The binder covers a surface of the Phage ABA sandwich domain-containing protein made mostly of strands and loops, where charged, polar and hydrophobic side chains lie close together. The binder itself is a helical minibinder of 86 residues.

Target sequence: MTRDEVVAKWETLTPRERDAWVAEVAFGKTVERERRPNGSISVFTDVGIRQALPYYTTDISAAWAVVNTSDRFDIGGFGGDVTASLGHPGWYVSAPTAPEAICLAALIARITKE

Starting binder: NIPGESEEEREDREERILSKVLQLLPQVVMKGDEEARKELKELLIEVRKTDIGLYEDAVALLRDEKEHPKAFKIGKEIEEEVEASN

In silico complex, binder last:
Amino acid sequence: MTRDEVVAKWETLTPRERDAWVAEVAFGKTVERERRPNGSISVFTDVGIRQALPYYTTDISAAWAVVNTSDRFDIGGFGGDVTASLGHPGWYVSAPTAPEAICLAALIARITKE
Amino acid sequence: NIPGESEEEREDREERILSKVLQLLPQVVMKGDEEARKELKELLIEVRKTDIGLYEDAVALLRDEKEHPKAFKIGKEIEEEVEASN
């Protein structure tokens, strides 16, 4: 996928679908959604242990796990948005919040890497 | 129910609660983390007061954790403590 295709897909996803995509691309997890009578939960199995899908794109503490997948990062503010670059010093993305910028930058870096 | 809450907002709130329960469970079961245990109990007390159906889903989540052989016993202990704290 190209950068533009990653951005286009991101824009079609709900926040939880974005979180699942981050888990799959950045962490190699298989996310499943468990439906229950009064609520649903997204989960994956890690080392034989079922875990709730983190809120990577909405919780800054969860987004820091995504930052830690890269040996180089830059996070900044511009015009009321947050900019982020992971692993590619010339490739910045912009989003309304830091968790979103971090996660989109990670997806682009992972999917478009050669 | 929160007045004016959309179905989407309700589903998100419910998932955040269930996710927090499952996030805390391994800390309680595997690490014996007393702060996590207190946090889980306080969360379940609040959920039970505000949404009994969601509370039932949350305690079922504790009981269904098959990957932790101690999880069922610990989950039952917490459930009993929550119900005793009316």

All structures and binding effects here are computed rather than measured, so they may be mistaken. Each design makes one replacement in the parent sequence, meaning the best sequence so far, and is compared with it.

## Design 1: L18T

Problem: Binder L18, in helix 1, rests against target G39 and I41. How would L18T change engagement with the target?

Solution: It is predicted to weaken engagement greatly. Threonine still meets I41 but loses G39, and some polar contacts of binder E15 and R16 disappear. The shorter, more polar side chain probably covers this patch less well.

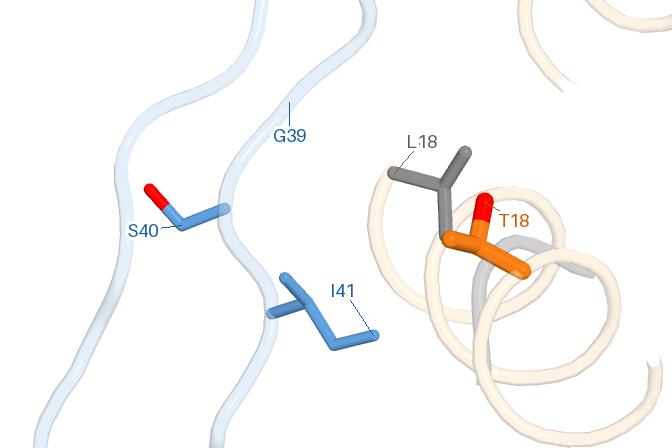
L18T beside target G39, S40 and I41, with the old side chain gray, the new one orange and target residues blue. Only one of the repeated predictions is pictured each time, with dashes for its possible hydrogen bonds; the text follows the consensus of the predictions, so the two can differ.

## Design 2: E15W

Problem: Binder E15, in helix 1, forms salt bridges with target R16 and R33, touches I41 and hydrogen-bonds to S42. Which binds more strongly, E15W or the parent sequence?

Solution: The parent sequence, by a wide predicted margin. The tryptophan cannot be placed reliably, so its contacts are unknown. Losing the negative charge beside the target arginines is a plausible cause, as is the added bulk.

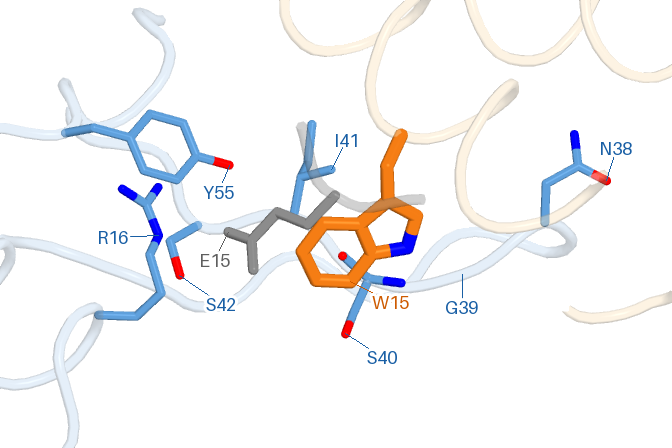
E15W with target R16, Y55 and the stretch from N38 to S42.

## Design 3: S85A

Problem: Binder S85, in helix 4, has no lasting contact with the target. How does S85A alter the interaction?

Solution: The modelled interaction is essentially unaltered, and the replacement is not kept. Alanine also stays clear of the target. The salt bridge from binder R16 to target D59 drops out at no apparent cost.

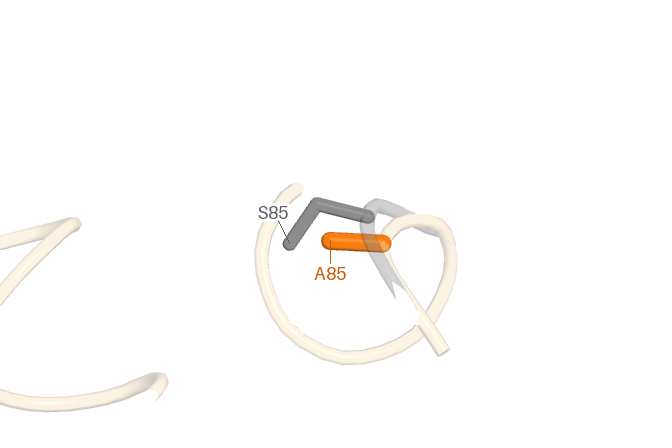
S85A, with no target residue near enough to draw.

## Design 4: R16S

Problem: Binder R16, in helix 1, lies against target Y55, hydrogen-bonds to Y55 and T58, and pairs with D59. Would R16S compromise the binder's hold?

Solution: Yes, a severe loss is predicted. Serine only grazes Y55, and binder D57 loses contacts with target R36 and G39. Arginine's length and charge probably let it span a site that serine cannot.

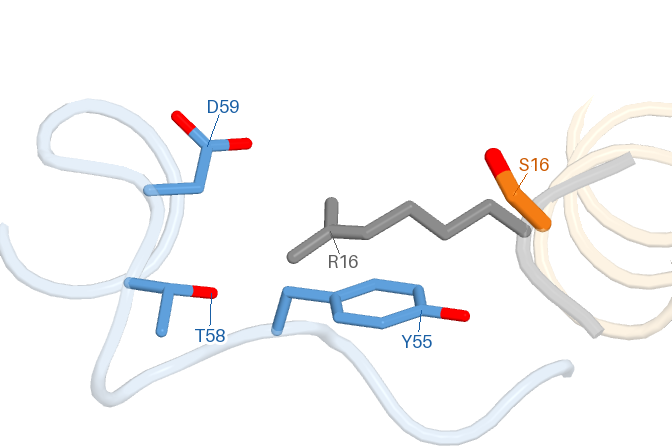
R16S with target Y55, T58 and D59.

## Design 5: E14R

Problem: Binder E14, in helix 1, only brushes target N38 and G39. What is the likely effect of E14R?

Solution: No real change is expected, and the parent sequence stays. Arginine settles against N38 and hydrogen-bonds to its backbone, while binder R16 loses its hydrogen bonds to target Y55 and T58. Gain and loss may cancel.

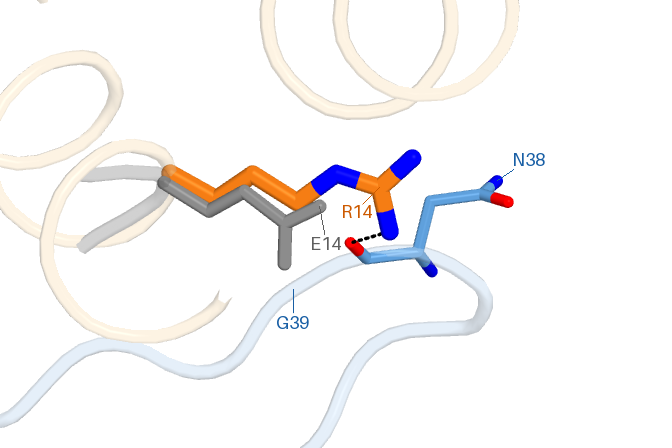
E14R with target N38 and G39.

## Design 6: D64E

Problem: Binder D64, in helix 3, forms a salt bridge with target R36. How would D64E change engagement?

Solution: It is predicted to strengthen engagement, and this design becomes the parent sequence. Glutamate pairs with both R36 and R50 of the target, although it approaches the like-charged E34. Its extra methylene group probably supplies the reach. Elsewhere, binder E15, P26 and M30 gain contact with target S40, I49 and V47 respectively, while E15 loses a hydrogen bond to S42.

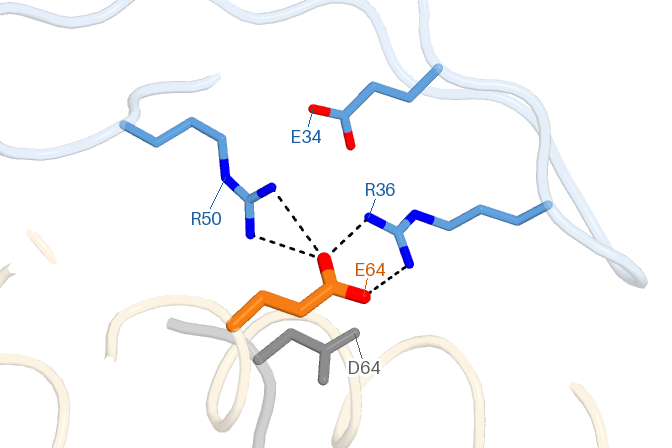
D64E with target E34, R36 and R50.

## Design 7: E65L

Problem: Binder E65, in the loop after helix 3, forms a salt bridge with target R50. Which binds more strongly, E65L or the parent sequence?

Solution: The parent sequence is predicted to be stronger. Leucine finds no stable contact with the target, which suggests that a hydrocarbon side chain offers nothing here in exchange for the polar link to R50.

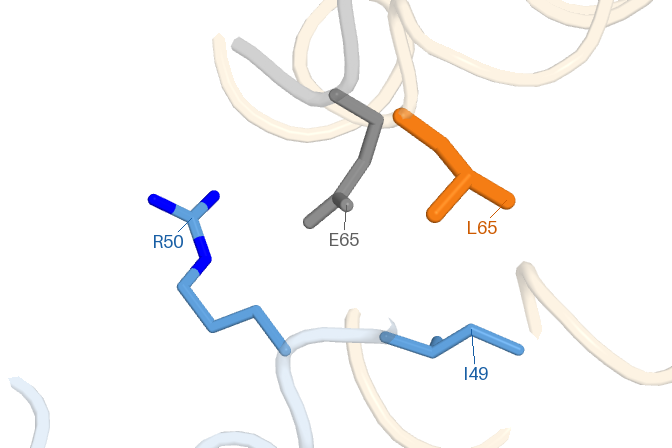
E65L with target I49 and R50.

## Design 8: E15Y

Problem: Binder E15 now touches target R16, S40 and I41 and retains its salt bridges with R16 and R33. How does E15Y alter the interaction?

Solution: The computed interaction is greatly diminished. Like tryptophan, tyrosine has no dependable modelled position. Together, the results suggest that a large neutral ring cannot stand in for a carboxylate beside these arginines.

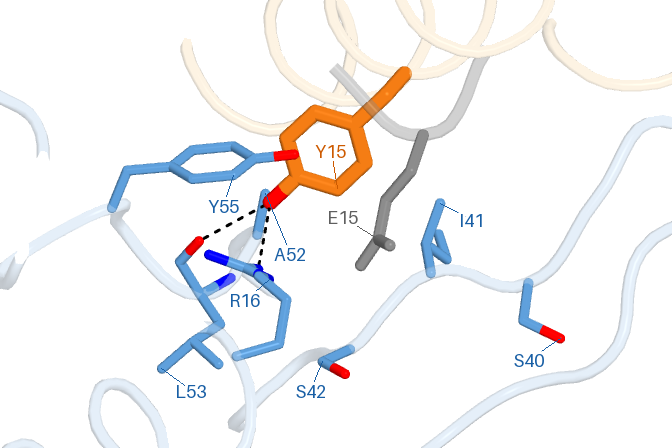
E15Y with target residues including R16, S40, I41 and S42.

## Design 9: E64W

Problem: Binder E64 pairs with target R36 and R50 and sits near E34. Would E64W compromise the hold?

Solution: Yes, the hold is expected to loosen. Tryptophan leans on R50 but cannot form salt bridges. Its broad surface, and any relief of repulsion from E34, apparently fail to make up for the lost charge pairing.

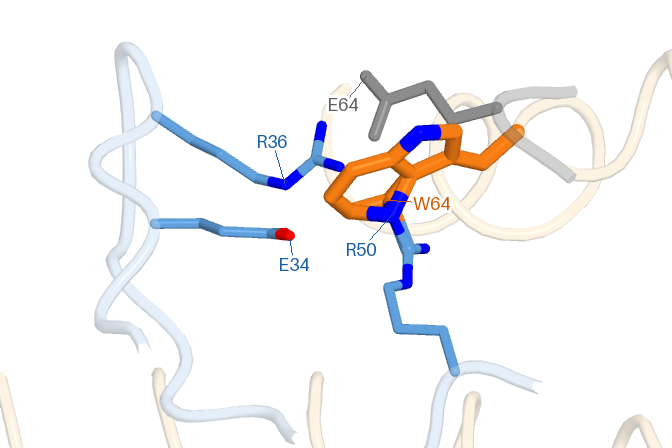
E64W with target E34, R36 and R50.

## Design 10: L61K

Problem: Binder L61, in helix 3, nestles against target R36 and I41, and its backbone hydrogen-bonds to R50. What is the likely effect of L61K?

Solution: A large loss in binding is predicted. Lysine gains a salt bridge with target E34 but gives up leucine's contacts and brings positive charge close to R36 and R50. Repulsion and lost hydrophobic contact probably both contribute.

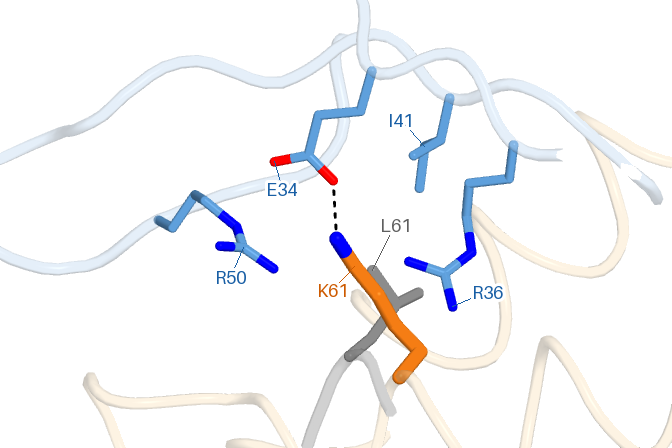
L61K with target E34, R36, I41 and R50.

## Design 11: E64R

Problem: Binder E64 lies near the acidic target residue E34 while bridging R36 and R50. How would the charge reversal E64R change engagement?

Solution: It weakens the predicted engagement. Arginine pairs with E34 and touches R50, but now faces like charges on R36 and R50. Complementing the target arginines seems to matter more here than complementing E34.

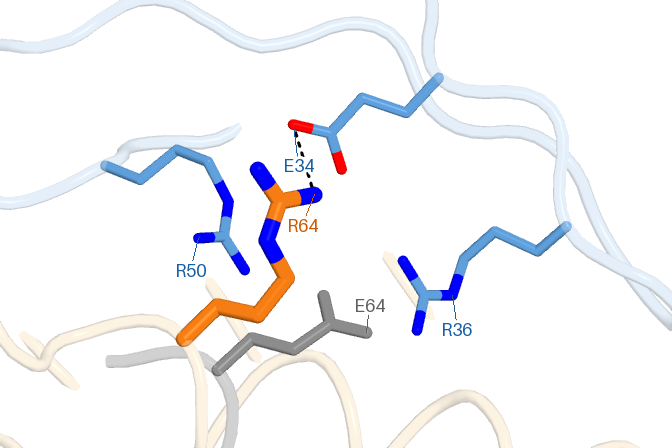
E64R with target E34, R36 and R50.

## Design 12: A84K

Problem: Binder A84, in helix 4, makes no persistent target contact. Which binds more strongly, A84K or the parent sequence?

Solution: Neither; they are predicted to be about equivalent, so alanine stays. Lysine finds no partner on the target either, and its charge is probably too distant to matter.

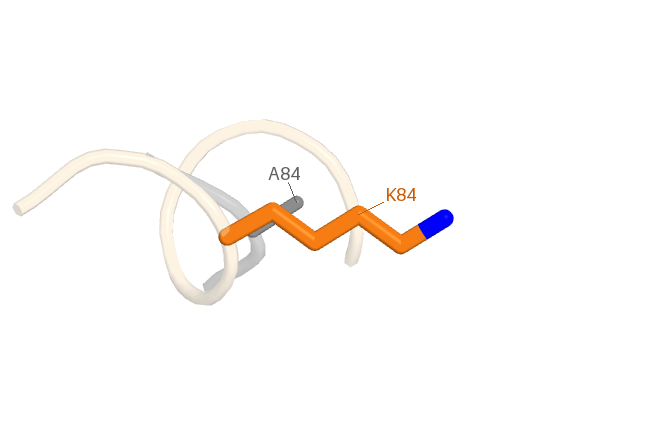
A84K, with no target residue close enough to show.

## Design 13: E65Q

Problem: Binder loop residue E65 pairs its charge with target R50. How does E65Q alter the interaction?

Solution: The predicted interaction is enhanced, and E65Q joins D64E in the parent sequence. Glutamine gives up the salt bridge but lies against R50 and hydrogen-bonds to its backbone. Its side-chain amide can donate a hydrogen bond, unlike the side chains of glutamate and leucine, which may explain why it does better than both.

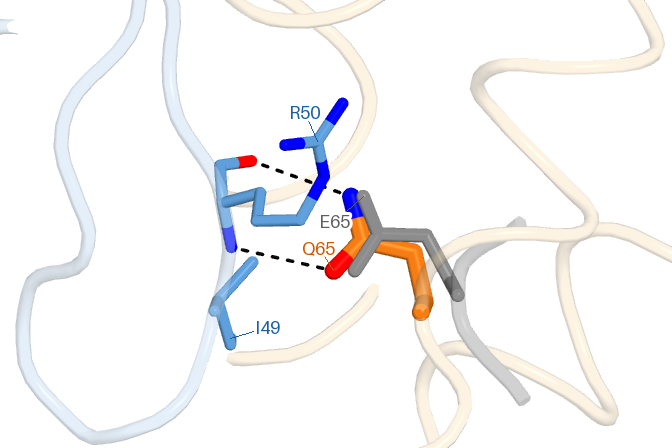
E65Q with target I49 and R50.

## Design 14: I45V

Problem: Binder I45, in helix 2, has no regular contact with the target. Would I45V compromise the hold?

Solution: Unlikely; the predicted hold stays about the same, and isoleucine is retained. Valine is also off the interface, and the binder seems to tolerate the slightly smaller side chain.

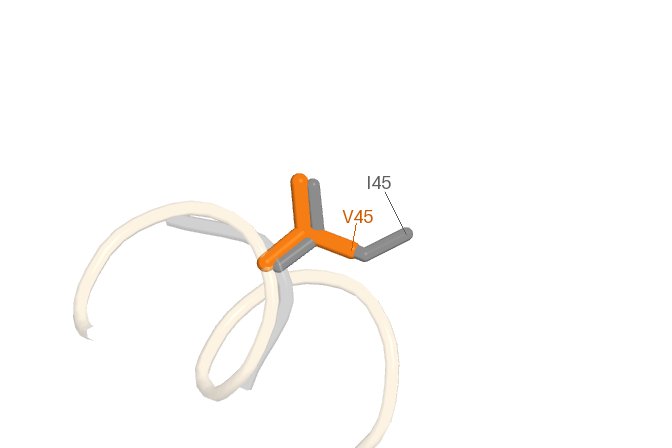
I45V, with no target residue within drawing range.

## Design 15: T50E

Problem: Binder T50, also in helix 2, has no settled partner on the target. What is the likely effect of T50E?

Solution: No real change is predicted, and the replacement is set aside. Glutamate makes no lasting contact either, suggesting that an added acid needs a target partner within reach to help.

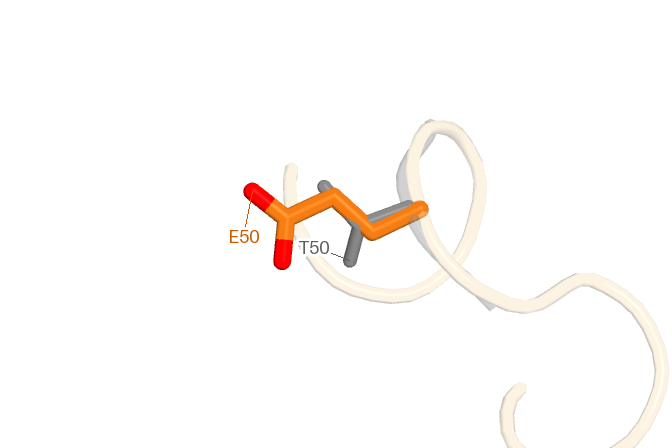
T50E, with no target residue near enough to appear.

## Design 16: P26V

Problem: Binder P26, in helix 1, sits against target Q51. How would P26V change engagement?

Solution: Modelled engagement is about unchanged, so proline remains. Valine keeps the Q51 contact, and binder E15 gains a hydrogen bond to the backbone of target S42 without evident benefit. Either compact nonpolar side chain seems adequate.

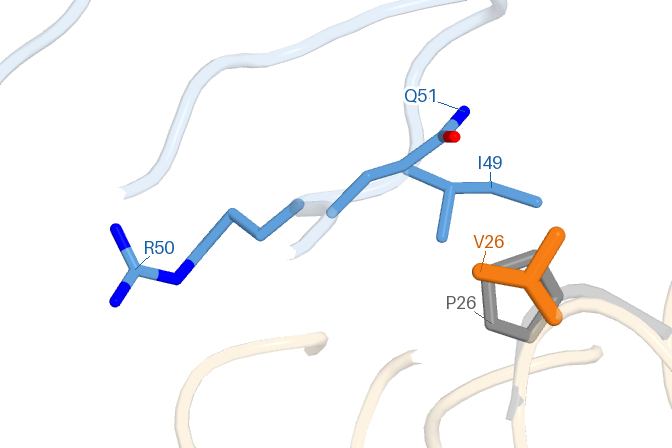
P26V with target I49, R50 and Q51.

## Design 17: A60G

Problem: Binder A60, in helix 3, makes only glancing contact with target R36. Which binds more strongly, A60G or the parent sequence?

Solution: They look equivalent in the prediction, and the parent sequence stands. Glycine likewise just skims R36, so alanine's methyl group probably adds little. A new hydrogen bond between the backbones of binder L22 and target A52 brings no clear advantage.

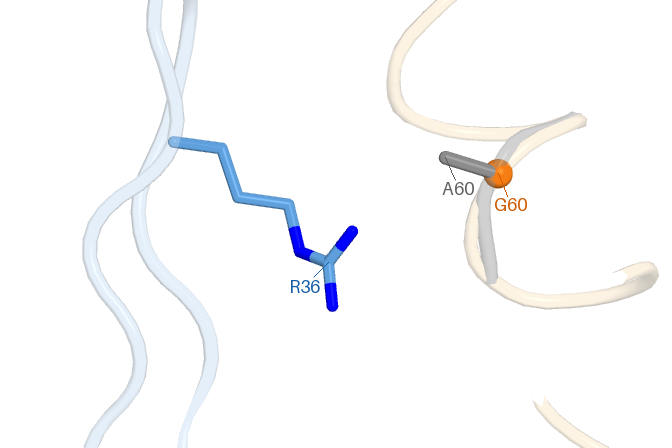
A60G with target R36.

## Design 18: Q23D

Problem: Binder Q23, in helix 1, lightly touches target A52 and Y55. How does Q23D alter the interaction?

Solution: The predicted interaction is diminished. Aspartate retains only the faint contact with A52, a change too small to explain the result. Its added charge or lower preference for helices may play a part.

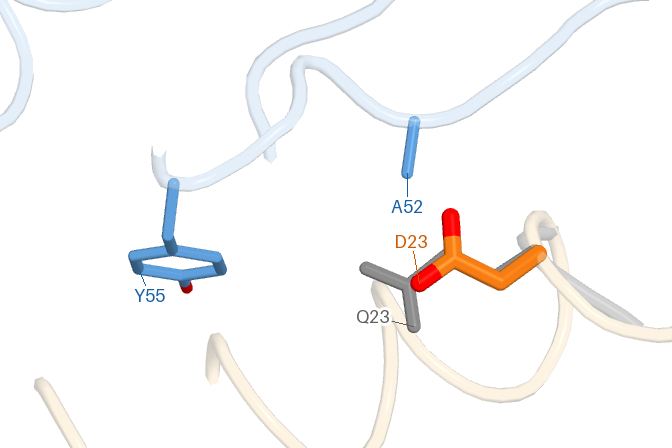
Q23D with target A52 and Y55.

## What the target wants from a binder

The best design overall carries D64E+E65Q and is predicted to bind far better than the starting binder, with a confidently modelled interface.

Final binder: NIPGESEEEREDREERILSKVLQLLPQVVMKGDEEARKELKELLIEVRKTDIGLYEDAVALLREQKEHPKAFKIGKEIEEEVEASN

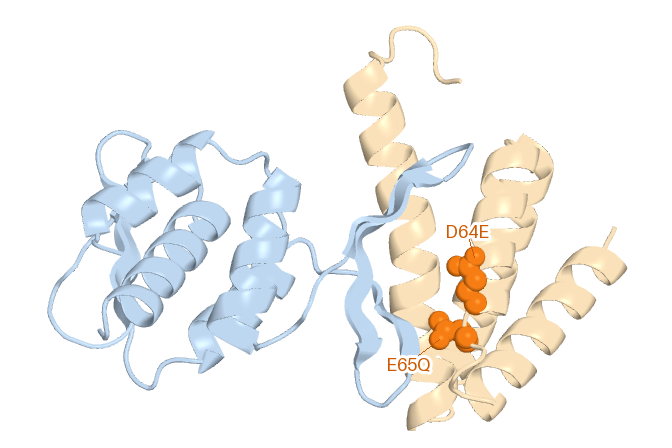
The final complex, with the target pale blue, the binder pale orange and the side chains of D64E+E65Q as orange spheres.

Along binder helix 1, the predictions favor glutamate at 15, facing target R16 and R33, and arginine at 16, reaching target Y55, T58 and D59. They also favor leucine at 18, over target G39 and I41. Binder L22, P26, V29 and M30 extend the nonpolar contact across target I41, V47, I49, Q51 and A52. Of these, only position 26 is varied, and valine serves about as well there.

In helix 3 and the following loop, the predictions favor leucine at 61, against target R36 and I41, and an acid at 64 long enough to reach both R36 and R50. At 65 they favor glutamine, which can hydrogen-bond to the backbone of target R50. Binder G53 and D57 contact the target loop around N38, and binder H68 meets target G48 and I49, but their preferences are untested.

The predictions argue against large aromatics at binder positions 15 and 64, short polar side chains at 16 and 18, positive charge at 61 and 64, leucine at 65 and aspartate at 23. The replacements at 14 and 60, on the edge of the interface, and at 45, 50, 84 and 85, away from it, make little predicted difference. The predicted gains come from small adjustments of reach and hydrogen bonding beside target R50.